Biochemist: A tryptophan sits in a strand near the C-terminus of our target, an S24 family peptidase from Desulfovibrio.

The target is: MTWPVVYTDEAPRPALSVSGRVPLPRAFLRPSLQVLRLRGQAMEPLLREGAYIGVDMEDLAPVSGRTYALFAPLEGVVVRQVFLDGPQQGYVLRAQSPDYPETFLDAALLQRRMLGRVVWTFQEV

The starting minibinder is: MSEEERRRRNAQLLIRYRERLPDGGVRERYFLLTVPNPSDEEVARLRRLRRESLGNEDLHIESIRIFRDRGGRLEEEEEEEEQ

Co-folded model of the target and the binder:
């Protein structure tokens, strides 16, 4: 996956700078982060399709209640809240939109699909 | 605090950016930066980001407002504390 062009190092080195046509905070660009574009409507109304998400590719161990980017075979990269389900020894993945049902993944499958923790999102409003 | 309340403890920055157009006009654009379930250190970084950005005239940022989602209610943070 290629990075969208939303930040440039050619600008002065301030806390915020403009990359292309979108001001993205410089403090939120570091080597461990991948910046992805959100596709689909599963996280609406919180996040709109086309929002930028910062994914920490080094933060892979799920913490119950946190938000993660995951690979789904038919959808590509999706964003879900992940909750521990102790009785089934796995995780429930929850979208914001009620139109998207919860899914369950055991720990091994979650680990195979995990891309990283969503540490920020950025969108024009 | 319940797990559901923790899920709702997002921090948000509403950034009002003033863009200068080629014809000399000005357009205001609004961006929302969301940090889901932030740690205290992540919140401190947002406050530093606000200070540094508003202090930088080259960025053309009109304002940055910080909101905390507390129990399902967005509350704007007061101005930065003095040391």

How do they meet?

Structural biologist: The binder's second strand pairs with the target strand carrying that tryptophan, W120. Every structure and binding effect here, however plausible, is computed rather than measured. Each step mutates the parent, the best design so far.

Biochemist: What do the binder mutations L14I, L33P and I64V do?

Structural biologist: They are predicted to destabilize the complex severely, leaving no reliable pose. Binder L33 lies against target F28, W120 and F122, while the other two barely participate. Proline lacks an amide hydrogen and probably disrupts the pairing strand.

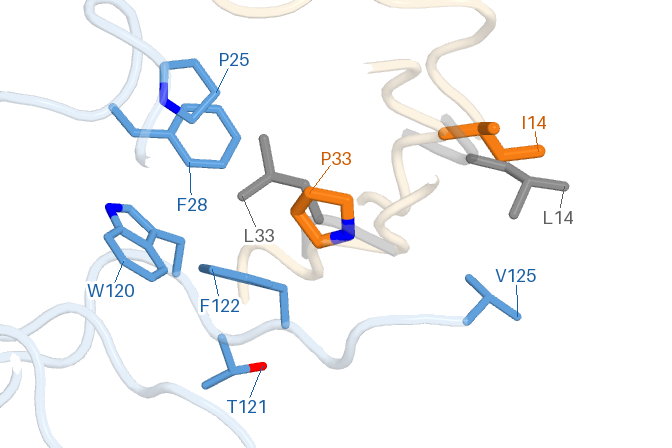
L33P and L14I near target F28, W120, F122 and V125, with old side chains gray, new ones orange and target residues blue. These views use one predicted model apiece and draw its polar contacts as dashes; the description keeps to bonds found in a majority of the models.

Biochemist: How about R7I, L32M and E52N?

Structural biologist: Predicted binding is essentially unchanged. In the first helix, I7 removes a positive charge near target R94 and meets target G65 and F83 in a shifted pose. M32 keeps the backbone bond to target Q123 but loses target V125. Position 52 stays uninvolved.

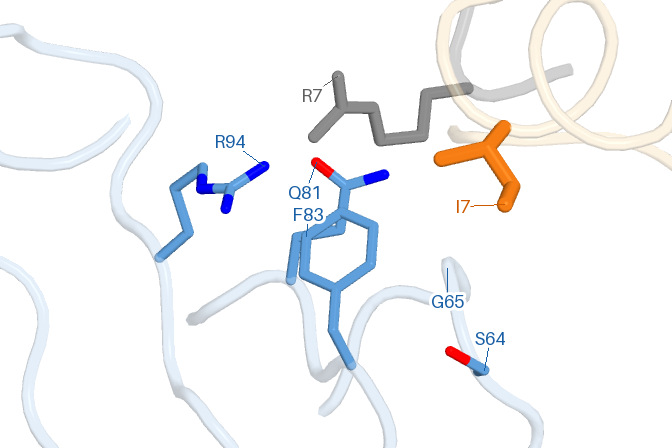
R7I beside target G65, Q81, F83 and R94.

Biochemist: And Y17I, L46I and E75V?

Structural biologist: That design is inferior by the score. Binder position 17 still contacts target P23, and 75 remains outside the interface. In the second helix, I46 only grazes target F28, where leucine packs, so that looser fit may be the cost.

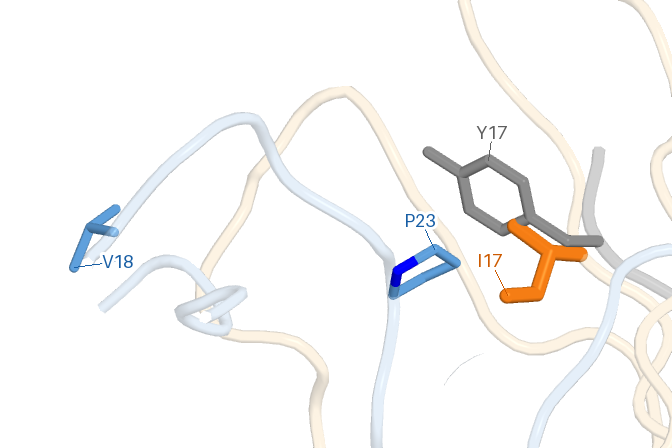
Y17I beside target V18 and P23.

Biochemist: What follows from F31H, L33S and E52L?

Structural biologist: They are predicted to impair binding greatly, and no dependable pose emerges. Binder F31 normally rests on target P23, F122 and E124. Making both it and L33 smaller and more polar likely strips the strand of its hydrophobic face.

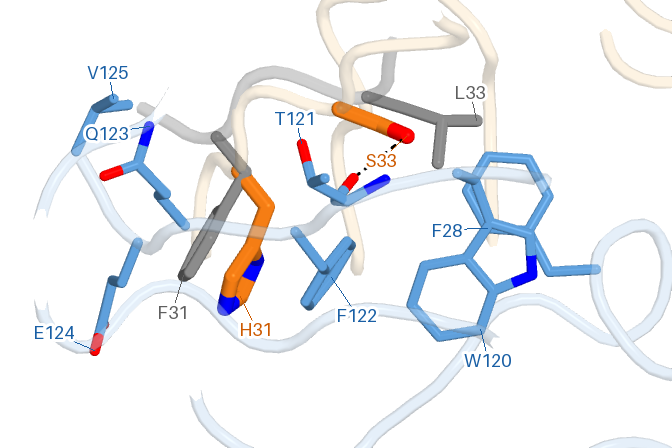
F31H and L33S near target F28, W120, F122 and E124.

Biochemist: Next, L14E, R29M and L32Y?

Structural biologist: The set is far inferior by the score, with no credible placement. Methionine cannot make binder R29's salt bridge to target E124, and both leucines near target V125 change. Any of these could contribute.

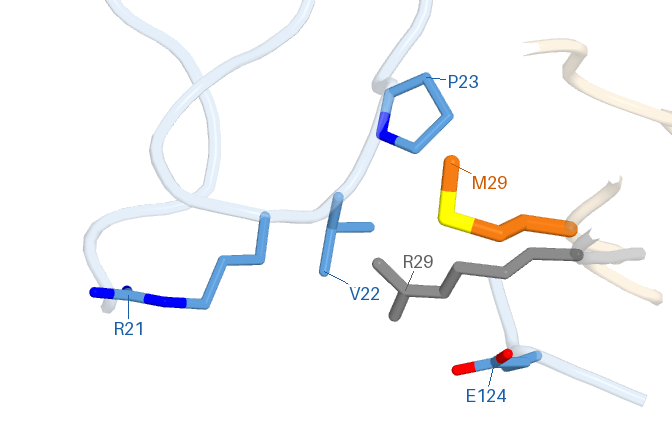
R29M near target P23 and E124, with the variant laid onto the parent's pose.

Biochemist: What about F31K, E42D and E52A?

Structural biologist: They are predicted to destabilize the complex sharply, and the pose is uncertain. Lysine brings charge to the binder's aromatic contact with target P23 and F122. Aspartate shortens the helix residue that reaches target R117, possibly weakening that salt bridge.

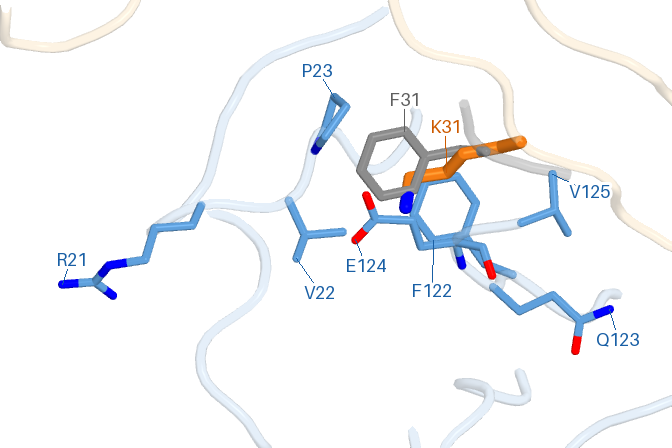
F31K near target P23, F122 and E124, with the variant superposed on the parent's pose.

Biochemist: Then Y30N, V35N and L49F?

Structural biologist: The score is about level. Binder N30 keeps the backbone bond to target V125, which needs no particular side chain. N35 adds a hydrogen bond to the backbone of target V119, and F49, in the second helix, covers target P25 and F28 as leucine does.

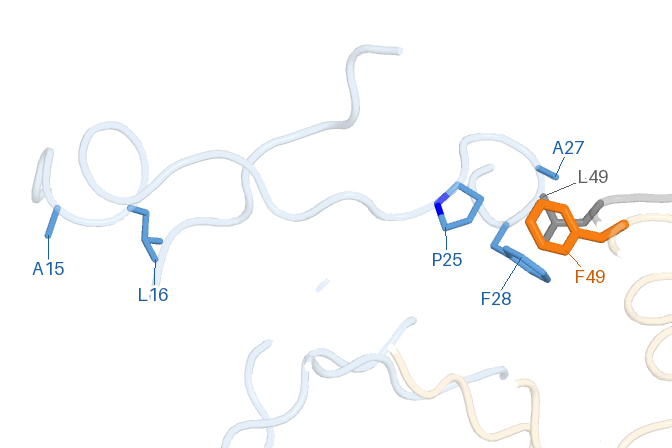
L49F beside target P25, A27 and F28.

Biochemist: How do R29L, L32K and P36V fare?

Structural biologist: They are predicted to impair binding. Binder L29 loses the salt bridge to target E124, while K32 keeps its contacts. At the strand's end, V36 gains packing on target V118, V119 and W120, plus a backbone bond to V119. The lost charge pair or the shifted pose may outweigh that.

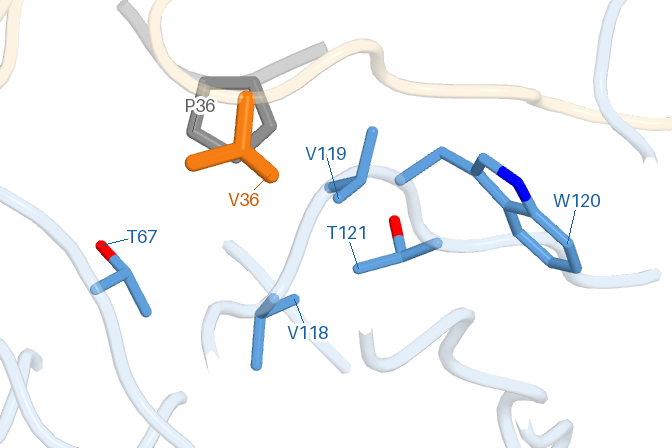
P36V beside target V118, V119 and W120.

Biochemist: And E3L, R29N and F31Y?

Structural biologist: The design is much inferior by the score and has no trustworthy pose. Binder E3 only brushes target S64. N29 gives up the charge facing target E124, and Y31 adds a hydroxyl that may fit poorly by target P23 and F122.

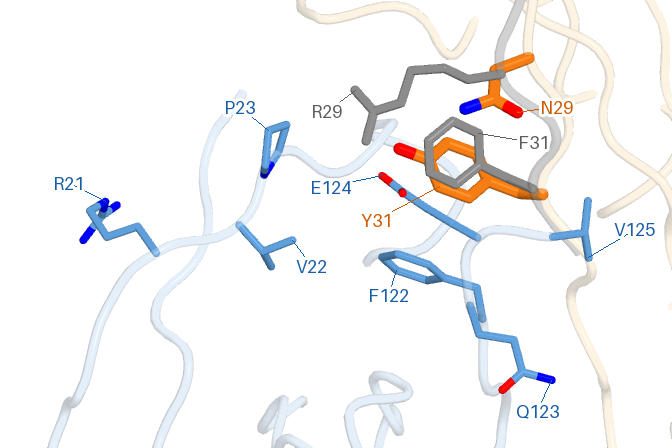
F31Y and R29N near target P23, F122 and E124.

Biochemist: What happens with R7Y, R29Q and T34I?

Structural biologist: Predicted binding hardly moves. The pose shifts, and binder Y7 trades target Q81 for F83. Q29 hydrogen-bonds to target E124, so the salt bridge looks dispensable here. I34 keeps its backbone bond to target T121 and adds packing on target L47.

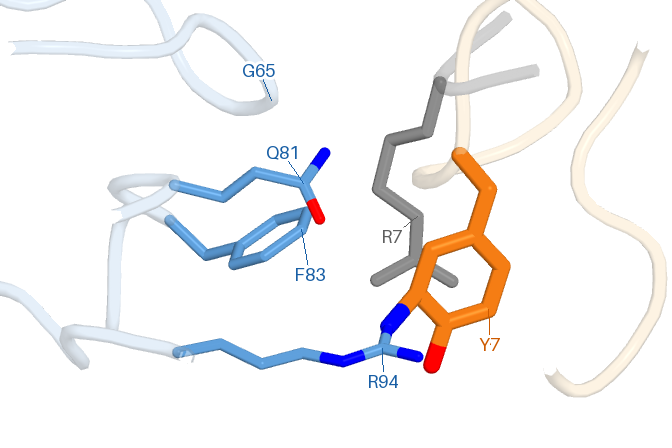
R7Y near target Q81, F83 and R94.

Biochemist: Consider L14V, F31L and L33E.

Structural biologist: They are predicted to impair binding drastically, with no convincing pose. Binder position 31 loses its ring, and 33 would point a carboxylate at target F28, W120 and F122. Burying that charge is probably costly.

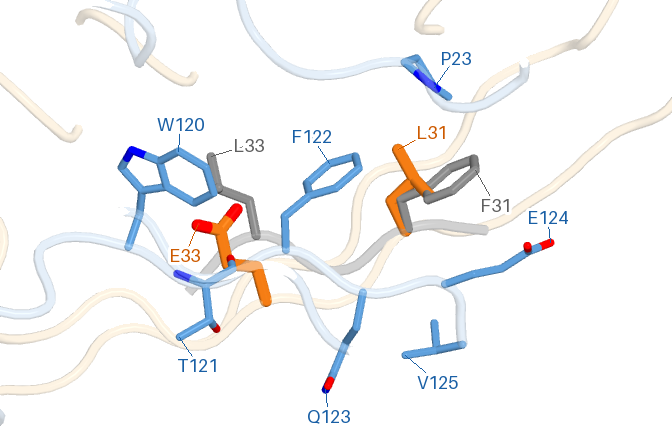
F31L and L33E near target P23, W120 and F122, with the variant laid onto the parent's pose.

Biochemist: What of Q12Y, Y17I and L32N?

Structural biologist: This variant is far inferior by the score. Yet binder I17 retains target P23, N32 retains target Q123 and V125, and position 12 makes no lasting contact. The pose shifts and binder E42 loses target R117, but the local contacts don't explain so large a drop.

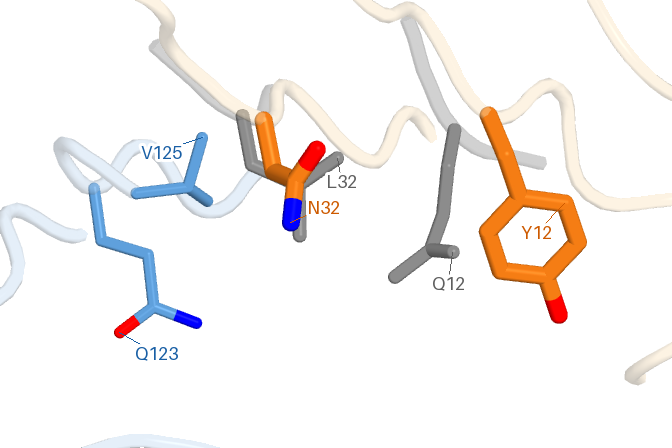
L32N and Q12Y, with target Q123 and V125.

Biochemist: And L32N, L33M and T34I?

Structural biologist: They are predicted to stabilize the complex, and this becomes the parent. Binder N32 preserves leucine's contacts, and flexible, nonpolar M33 still fits target F28, W120 and F122. In a shifted pose, I34 adds packing on target L46 and L47 and further hydrogen bonding to T121. That may help, though T34I also appears in a neutral step.

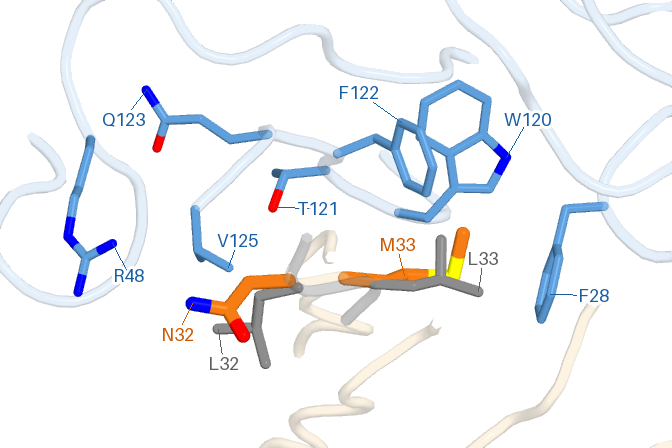
L33M and L32N near target F28, W120, F122, Q123 and V125.

Biochemist: From that parent, what do F31M, I34V and R45N do?

Structural biologist: They are predicted to destabilize the complex greatly. Binder M31 keeps target F122, Q123 and E124 but no longer reaches P23. V34 retains isoleucine's contacts, while N45, in the second helix, loses arginine's hydrogen bond to the backbone of target A27. Either loss could matter.

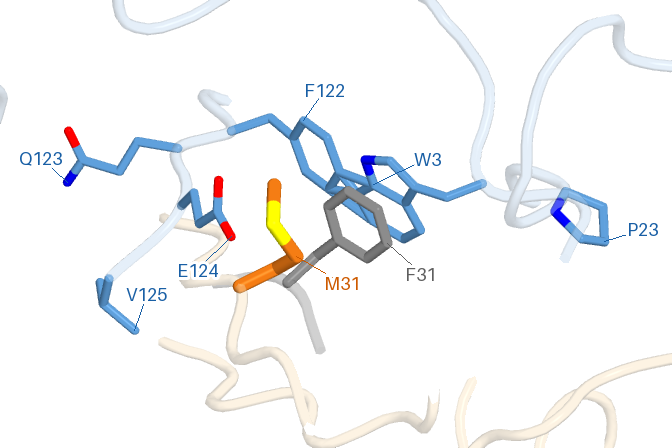
F31M beside target P23, F122, Q123 and E124.

Biochemist: How about Y17I, P36L and E57P?

Structural biologist: The design is superior by the score and becomes the parent. Binder I17 moves from target W3 to V5 and P23. L36 keeps target T67 and V118, adds L47, and forms a backbone bond to V119, plausibly because leucine supplies the amide hydrogen proline lacks. Loop residue P57 makes no regular contact. No mutation can be credited alone.

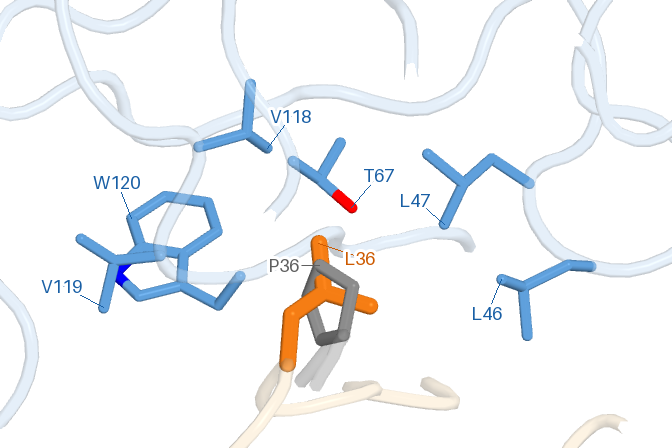
P36L beside target L47, T67, V118 and V119.

Biochemist: And R6F, N37D and N56D?

Structural biologist: Predicted binding stays much the same, so the parent stands. Binder F6 gains packing on target F83 and R94, loop residue D37 forms a salt bridge with target R66, and D56 still just skims target P4. These peripheral gains bring no clear benefit.

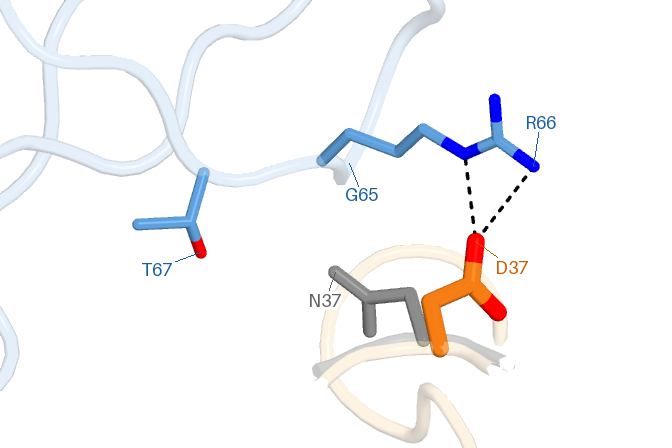
N37D beside target G65, R66 and T67.

Biochemist: Which design is best overall?

Structural biologist: The one carrying Y17I, L32N, L33M, T34I, P36L and E57P. It is superior to the start by the score, with a confidently predicted interface.

Its sequence is: MSEEERRRRNAQLLIRIRERLPDGGVRERYFNMIVLNPSDEEVARLRRLRRESLGNPDLHIESIRIFRDRGGRLEEEEEEEEQ

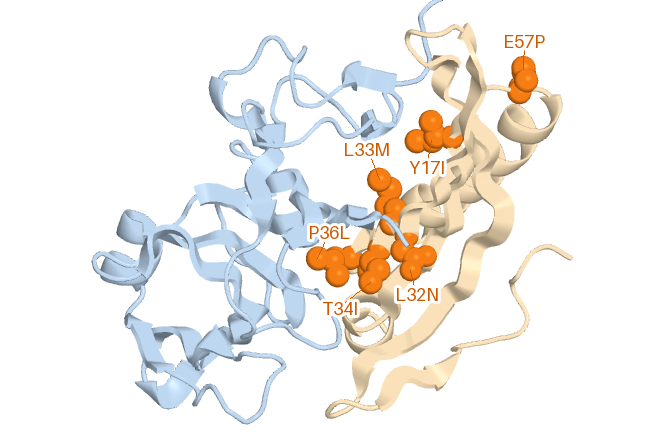
The final complex, with the target pale blue, the binder pale orange and side chains that differ from the start as orange spheres.

Biochemist: So what does this target want?

Structural biologist: The predictions favor a strand pairing through binder positions 30, 32, 34 and 36 with target V125, Q123, T121 and V119. Side chains at 30 and 32 have some latitude, while the best design uses hydrophobic ones at 34 and 36.

They also favor phenylalanine at binder position 31, over target P23 and F122: every variant replacing it fares far worse, though always alongside other mutations. Position 33 suits leucine or methionine against target F28, W120 and F122, with binder L46 also covering F28. Position 29 suits arginine or glutamine facing target E124. Avoid proline, serine or glutamate at 33, and don't assume that extra peripheral contacts improve predicted binding.